# A nanobody on the loops of a cupin domain

The surface this nanobody covers is made mostly of loops, where aromatic and aliphatic side chains lie beside exposed backbone and a few acidic groups. It belongs to a cupin type-2 domain-containing protein from the Leotiomyceta fungi.

Target sequence: MILLMKNLTMTTNHTNDPAASPSPLRRIVTGHSSTGKAIVTNDDVLCPVNFFDPSSLASSTDFGLTLLFRSEAEASSTDDSKTIASPASISISNTVPFRDPYKTAMQIVEPGHVNWRLLDLPPHSTAPLHRTTSVDLGVVLKGEVVLELDDGVERILKEHDSIVQRGTIHAWHNRTDSSVRMMFIILPSDAVISHDGQALDDVGIEV

Starting nanobody: QVQLVESGGGLVQPGRSLRLSCAASGYTIKYKLMAWYRQAPGKQRELVASILNPAMTNYADSVKGRFTISRDNGKNTVYLQMNSLKPEDTAVYYCNVPWEDYWGQGTQVTVSS

Here is the predicted structure of the unmutated complex.
Amino acid sequence: MILLMKNLTMTTNHTNDPAASPSPLRRIVTGHSSTGKAIVTNDDVLCPVNFFDPSSLASSTDFGLTLLFRSEAEASSTDDSKTIASPASISISNTVPFRDPYKTAMQIVEPGHVNWRLLDLPPHSTAPLHRTTSVDLGVVLKGEVVLELDDGVERILKEHDSIVQRGTIHAWHNRTDSSVRMMFIILPSDAVISHDGQALDDVGIEV
Amino acid sequence: QVQLVESGGGLVQPGRSLRLSCAASGYTIKYKLMAWYRQAPGKQRELVASILNPAMTNYADSVKGRFTISRDNGKNTVYLQMNSLKPEDTAVYYCNVPWEDYWGQGTQVTVSS
Repeated sequence: MILLMKNLTMTTNHTNDPAASPSPLRRIVTGHSSTGKAIVTNDDVLCPVNFFDPSSLASSTDFGLTLLFRSEAEASSTDDSKTIASPASISISNTVPFRDPYKTAMQIVEPGHVNWRLLDLPPHSTAPLHRTTSVDLGVVLKGEVVLELDDGVERILKEHDSIVQRGTIHAWHNRTDSSVRMMFIILPSDAVISHDGQALDDVGIEV
Repeated sequence: QVQLVESGGGLVQPGRSLRLSCAASGYTIKYKLMAWYRQAPGKQRELVASILNPAMTNYADSVKGRFTISRDNGKNTVYLQMNSLKPEDTAVYYCNVPWEDYWGQGTQVTVSS
């Protein structure tokens, strides 16, 4: 929290500009007291972070990223006698203390971890074609976005529309004059194997 | 052990160019946001440029049109081409992985007549 608050104190131009900042959001985390009672361990207001400069808050013209949750696994009780776990294996601990992921991770997919984030797309912006070895569970919270797949296939998603991204190459286009906010839960997966037997691994946005 | 090693700094006259390189080891930069920051004496460290891919870059206003960030994922290396250098560009330049908070040791750039 203190590091987040220090970053949140960066001066912004507050002139009643309608393009000021994407709205912050509240996140509550629960846990257990030393006596096993259900408690609130975190109750935070998180401001979207500038994707390209995580030391800064996002303005309305920046891509914003807000990391809400990243799963933790219990420490392994064995090491050399175990086979290497599949990249898609997930082990989530509720006994390891919550580690706040806010501003700490950028990887879309982390083997063994679930990631939950918000993405803010500024007006007239594109997150270009990419593919990850994951299942992405998404919902449009605000605005209207265009999903692009292969061969120019497009689908418009409106507020409250949902998507299950099953390891497919895709791009997101905000072609509107308003910001778009999306929420994603990212679950690591094995790579999809094509009919040719070729693994459809991660593809970044390299040209 | 993640290491980011900057090179290419030096003393140059105003209007000249330098190219900085950042070689990463122990960390694969492919698909990661990479950045250059700089810190002048008595000032706070500031973002100069960041790159996710060639189509998604960000630059400080003071360097737009003069500086170009690029990457060679095959060499696990990030570059900063600095053209039309000015005395106010004098700083230590740091390579950085912003979301992992990995930093290089920095390379000095001095622009002086």

Residues are numbered sequentially along each chain, not by an antibody scheme. Structures and binding outcomes alike are computer predictions, not measurements.

At the start, the binder's CDR2 and CDR3 flank the target's F51–P54 stretch, while CDR1 reaches the target's Q107 and its tail around D202. Each design edits the baseline, the best binder so far, and is compared with it.

## CDR2 beside the target's F52

The first design is N53M+T57W. The binder's N53 rests against the target's I205, and its T57 grazes the target's F52. The predicted verdict is a loss. M53 meets the target's H130 instead, W57 adds no real contact, and the binder's L33 leaves the target's F51. Neither edit can be blamed separately.

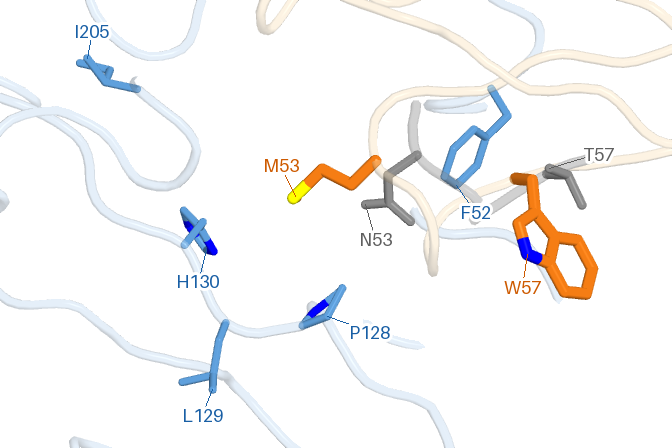
N53M+T57W near the target's F52, P128, H130 and I205, with old side chains gray, new ones orange and target residues blue. Each close-up shows one of several predicted models, with close polar atoms joined by dashes; some don't hold up in repeat predictions, and the text doesn't count them.

N53D puts a charge at the same position beside the target's I205. Computed against the baseline, binding is flat. D53 only brushes the target's P128, suggesting that the asparagine's contact matters little.

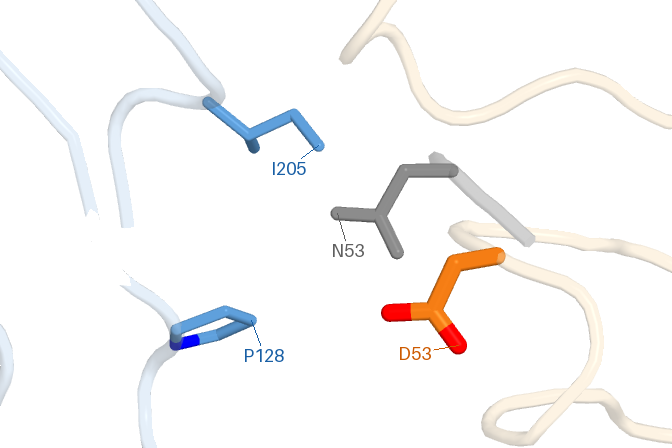
N53D with the target's P128 and I205.

S50Q lengthens a CDR2 serine that hydrogen-bonds to the backbone of the target's F52. The edit confers greatly diminished predicted binding, and no reliable complex emerges. A serine this close to the target's main chain probably leaves no room for a longer side chain.

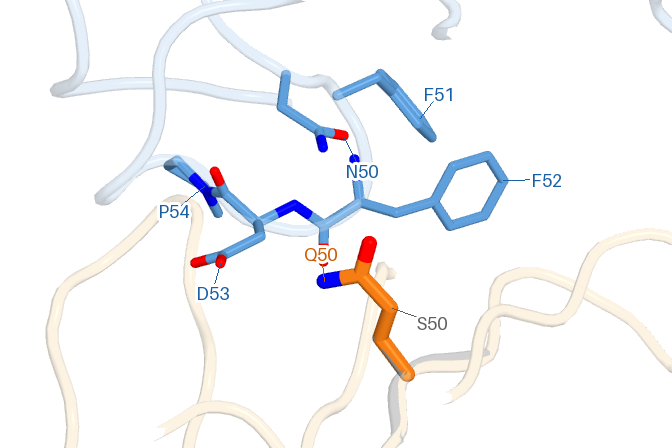
S50Q laid onto the earlier pose, beside the target's F51, F52 and D53.

M56L replaces a CDR2 methionine lying against the target's F52, F63 and P128. The binder is now expected to bind less readily. L56 keeps F52 and P128 but misses F63, so the shorter, branched side chain seems to fill this hydrophobic site less well.

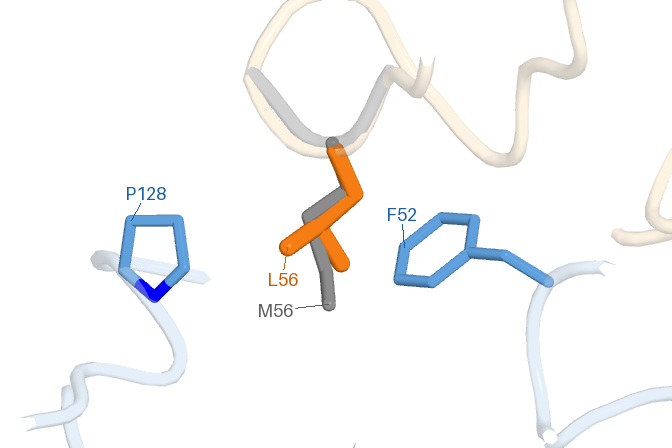
M56L with the target's F52 and P128, the old binder laid onto the new pose.

## The tip of CDR3

W99F shrinks a tryptophan that touches the target's V49, F51, P54, L65, L67 and M106 and hydrogen-bonds to the F51 backbone. The predicted verdict is a heavy loss, with no dependable pose. Phenylalanine plausibly fails both to fill the tryptophan's space and to replace its hydrogen bond.

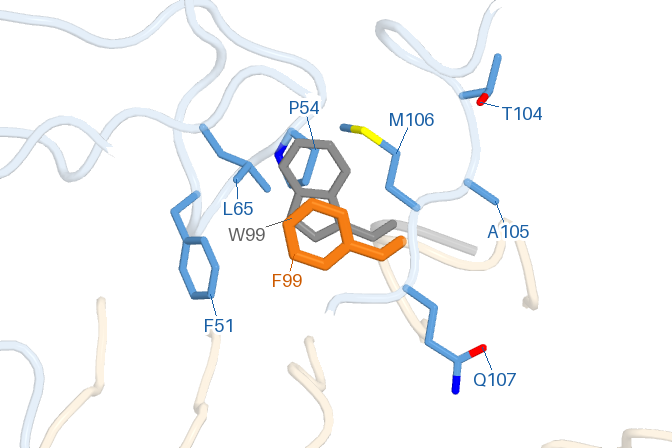
W99F among the target's F51, P54, L65 and M106.

W99N puts a small amide in place of the same tryptophan. The computed outcome is positive for binding, and this design becomes the baseline. The pose shifts: N99 hydrogen-bonds to the backbone of the target's P54 and K103 and touches its S55, while the binder's L52 gains the target's I108. Polar bonds to exposed backbone apparently support a different seating, one that does without the tryptophan's broad hydrophobic contact.

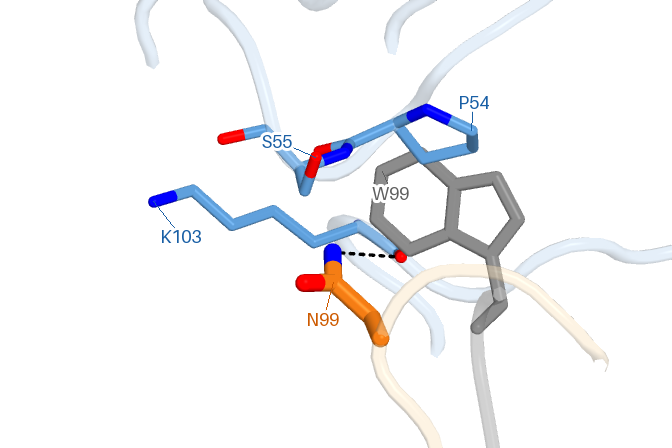
W99N with the target's P54, S55 and K103, the old binder laid onto the new pose.

## CDR2, CDR3 and the neighbouring CDR1

N53I+N58S alters two CDR2 asparagines, N53 now beside the target's G204 and N58 against its F52. The pair confers improved predicted binding, and both edits are carried forward. I53 meets the target's H130, and S58 retains F52. In CDR1, K30 gains a salt bridge to the target's D202, and Y31 gains hydrogen bonds to D202 and the target's I108 backbone. Better seating of CDR1 may explain the gain, but neither edit can claim it alone. Methionine also reached H130, so that contact is no guarantee.

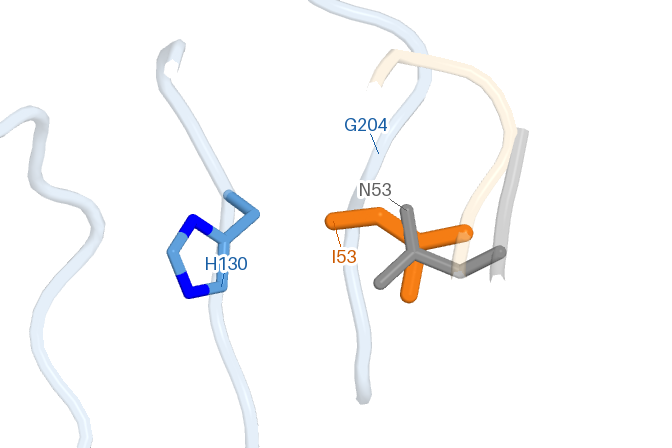
N53I with the target's H130 and G204.

N99I replaces the asparagine that bonds to the backbone of the target's P54 and K103. The binder is predicted to bind far less readily. I99 touches the target's R70 and A105, but its side chain cannot hydrogen-bond, which is the likely cost. The binder's D72 also ends up near the like-charged E206 of the target.

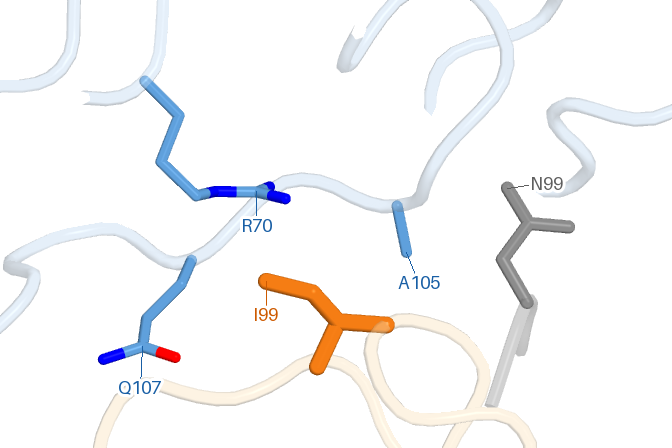
N99I with the target's R70, A105 and Q107, the old binder laid onto the new pose.

K30H changes the CDR1 lysine paired with the target's D202. The predicted verdict is neutral, and the lysine stays. H30 hydrogen-bonds to the same aspartate, so a polar partner seems to serve as well as a full salt bridge.

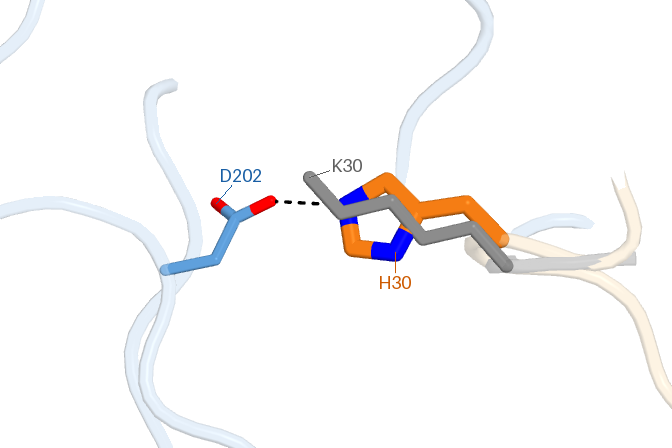
K30H with the target's D202.

A55V enlarges a CDR2 alanine touching the target's P128. Computed binding is level with the baseline. V55 keeps the same partner, and its extra carbons appear to be tolerated without finding much to do.

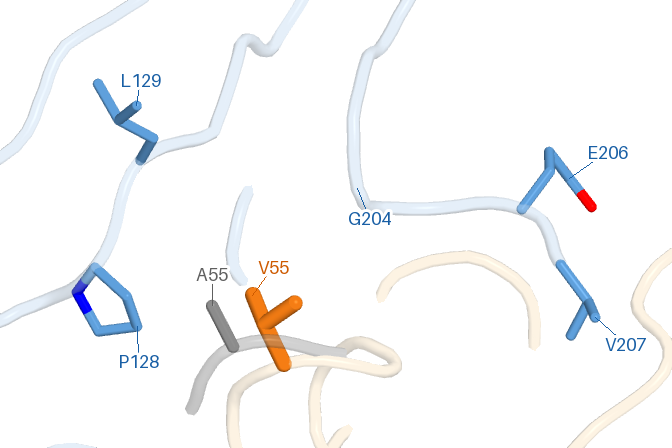
A55V near the target's P128, L129 and E206.

P98W replaces a CDR3 proline resting on the target's P54. It confers diminished binding in the prediction. W98 spreads over the target's D53, P54, S55, T104 and A105, but the binder's N99 loses its close fit to the target's P54, and its E100 leaves A105. The bulky ring, or the loss of proline's rigidity, may disturb the loop by more than the added contact repays.

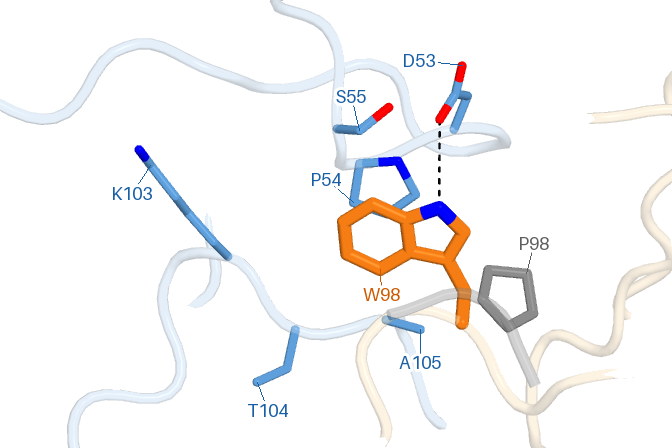
P98W among the target's D53, P54, S55, T104 and A105.

S58G+E100T trims a CDR2 serine against the target's F52 and a CDR3 glutamate against its A105. The binder is expected to bind as before, and neither edit is kept. G58 largely lets go of F52, while T100 still touches A105. Unless the effects cancel, neither original side chain is essential.

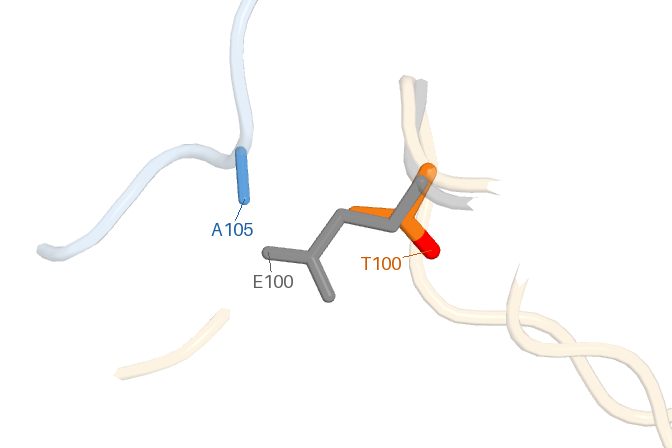
E100T with the target's A105.

## Around the target's F51–P54 loop

L33W enlarges a CDR1 leucine that touches the target's F52, P54 and M106 and shares a backbone hydrogen bond with M106. The predicted verdict is a severe loss, and no trustworthy pose is found. Tryptophan is probably too large for a position enclosed between two target loops.

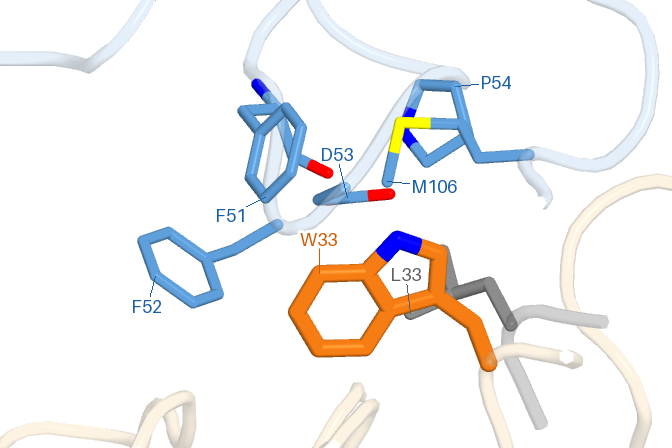
L33W among the target's F51, F52, P54 and M106.

S50R returns to the serine bonded to the backbone of the target's F52. The computed outcome is strongly negative, again without a credible complex. Arginine might seem a match for the target's nearby D53, but, as with glutamine, lack of space is the likely obstacle.

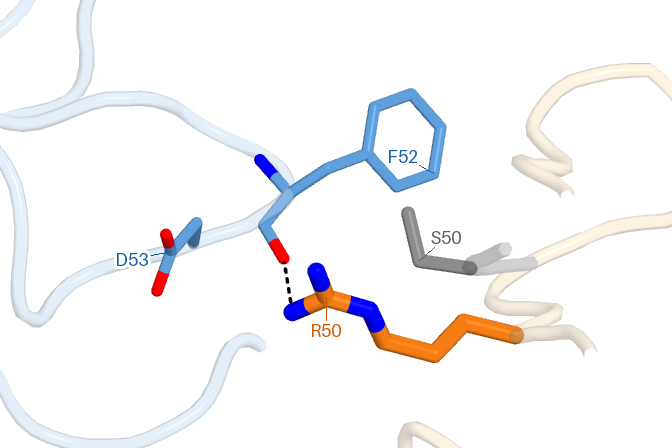
S50R with the target's F52 and D53.

T57I swaps the CDR2 threonine that skims the target's F52. It confers no appreciable change in predicted binding. I57 is just as marginal a contact, consistent with a side chain lying outside the working interface.

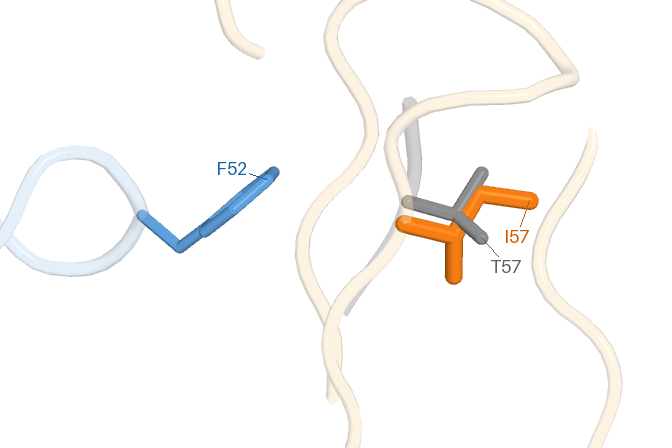
T57I with the target's F52.

M56F puts a ring in place of the methionine now touching the target's F52 and P128. The binder is predicted to bind more readily, and the edit joins the baseline. F56 contacts the target's F51, F52, F63, A127 and P128. An aromatic ring probably fills this phenylalanine-lined site better than methionine or leucine, enough to outweigh the loss of the backbone bond between the binder's L33 and the target's M106.

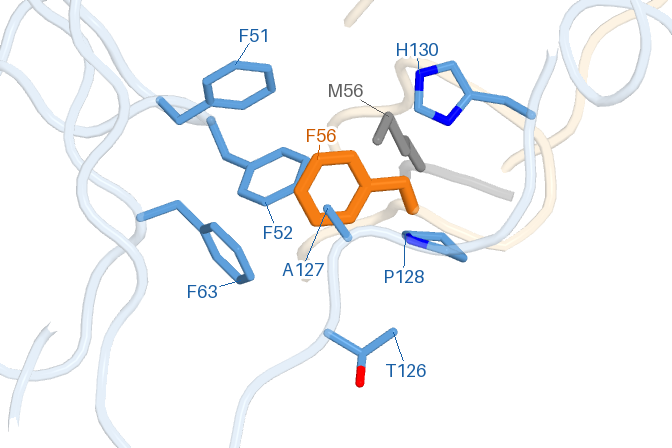
M56F among the target's F51, F52, F63, A127 and P128.

## The flanking contacts of CDR1 and CDR3

Y31W+N99F changes two hydrogen-bonding residues. The binder's Y31 bonds to the target's T133, D202 and I108 backbone and touches V109 and T132, while its N99 bonds to the target's K103 backbone. The predicted verdict is a large loss. W31 retains only nonbonded contact with the target's V109 and D202, and F99 lies against the target's P54, L65 and M106. The hydrogen bonds at both positions are gone, a likely cause, though the share of each edit is unknown.

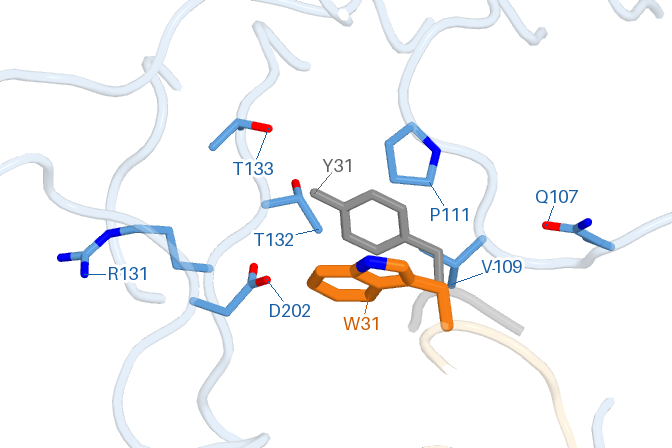
Y31W near the target's V109, T132, T133 and D202.

A55V+P98D edits the alanine against the target's P128 and the proline against its P54. Computed binding falls far below the baseline. V55 keeps P128, while D98 leaves P54, touches the target's A105 and hydrogen-bonds to its Q107. Since A55V alone was neutral on an earlier baseline, suspicion falls on P98D, which may loosen CDR3 and brings a charge to a formerly nonpolar contact.

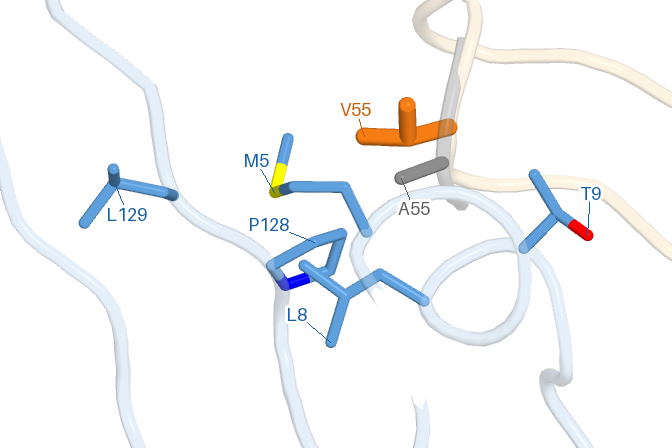
A55V with the target's P128 and L129.

## What the target asks of a binder

The best design overall carries N53I+M56F+N58S+W99N. Its modelled interface is confident, and it is predicted to bind far better than the starting nanobody.

Final nanobody: QVQLVESGGGLVQPGRSLRLSCAASGYTIKYKLMAWYRQAPGKQRELVASILIPAFTSYADSVKGRFTISRDNGKNTVYLQMNSLKPEDTAVYYCNVPNEDYWGQGTQVTVSS

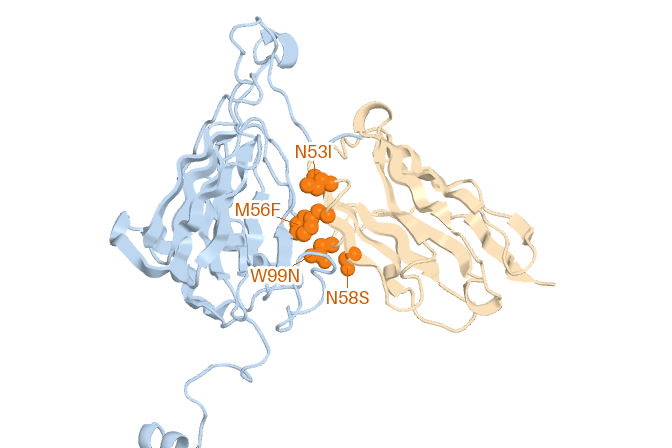
The whole final complex, with the target pale blue, the binder pale orange and the side chains that differ from the start as orange spheres.

The predictions favor a hydrophobic centre flanked by hydrogen bonds. At the centre, binder position 56 does best with phenylalanine among the target's F51, F52 and F63. Beside it, the binder keeps a small serine at 50 and leucine at 33. Isoleucine at 53 and serine at 58 are supported only as a pair.

On one flank, asparagine at binder position 99 bonds to the target's backbone, with proline preferred at 98. On the other, the binder's Y31 ties into the target's I108, T133 and D202, and either lysine or histidine at 30 engages D202. Binder positions 55, 57 and 100 appear to tolerate modest changes.

The predictions argue against long side chains at binder position 50, tryptophan at 33, leucine at 56, phenylalanine or isoleucine at 99, and replacing the proline at 98. Added bulk is favored only where the target offers room and matching chemistry.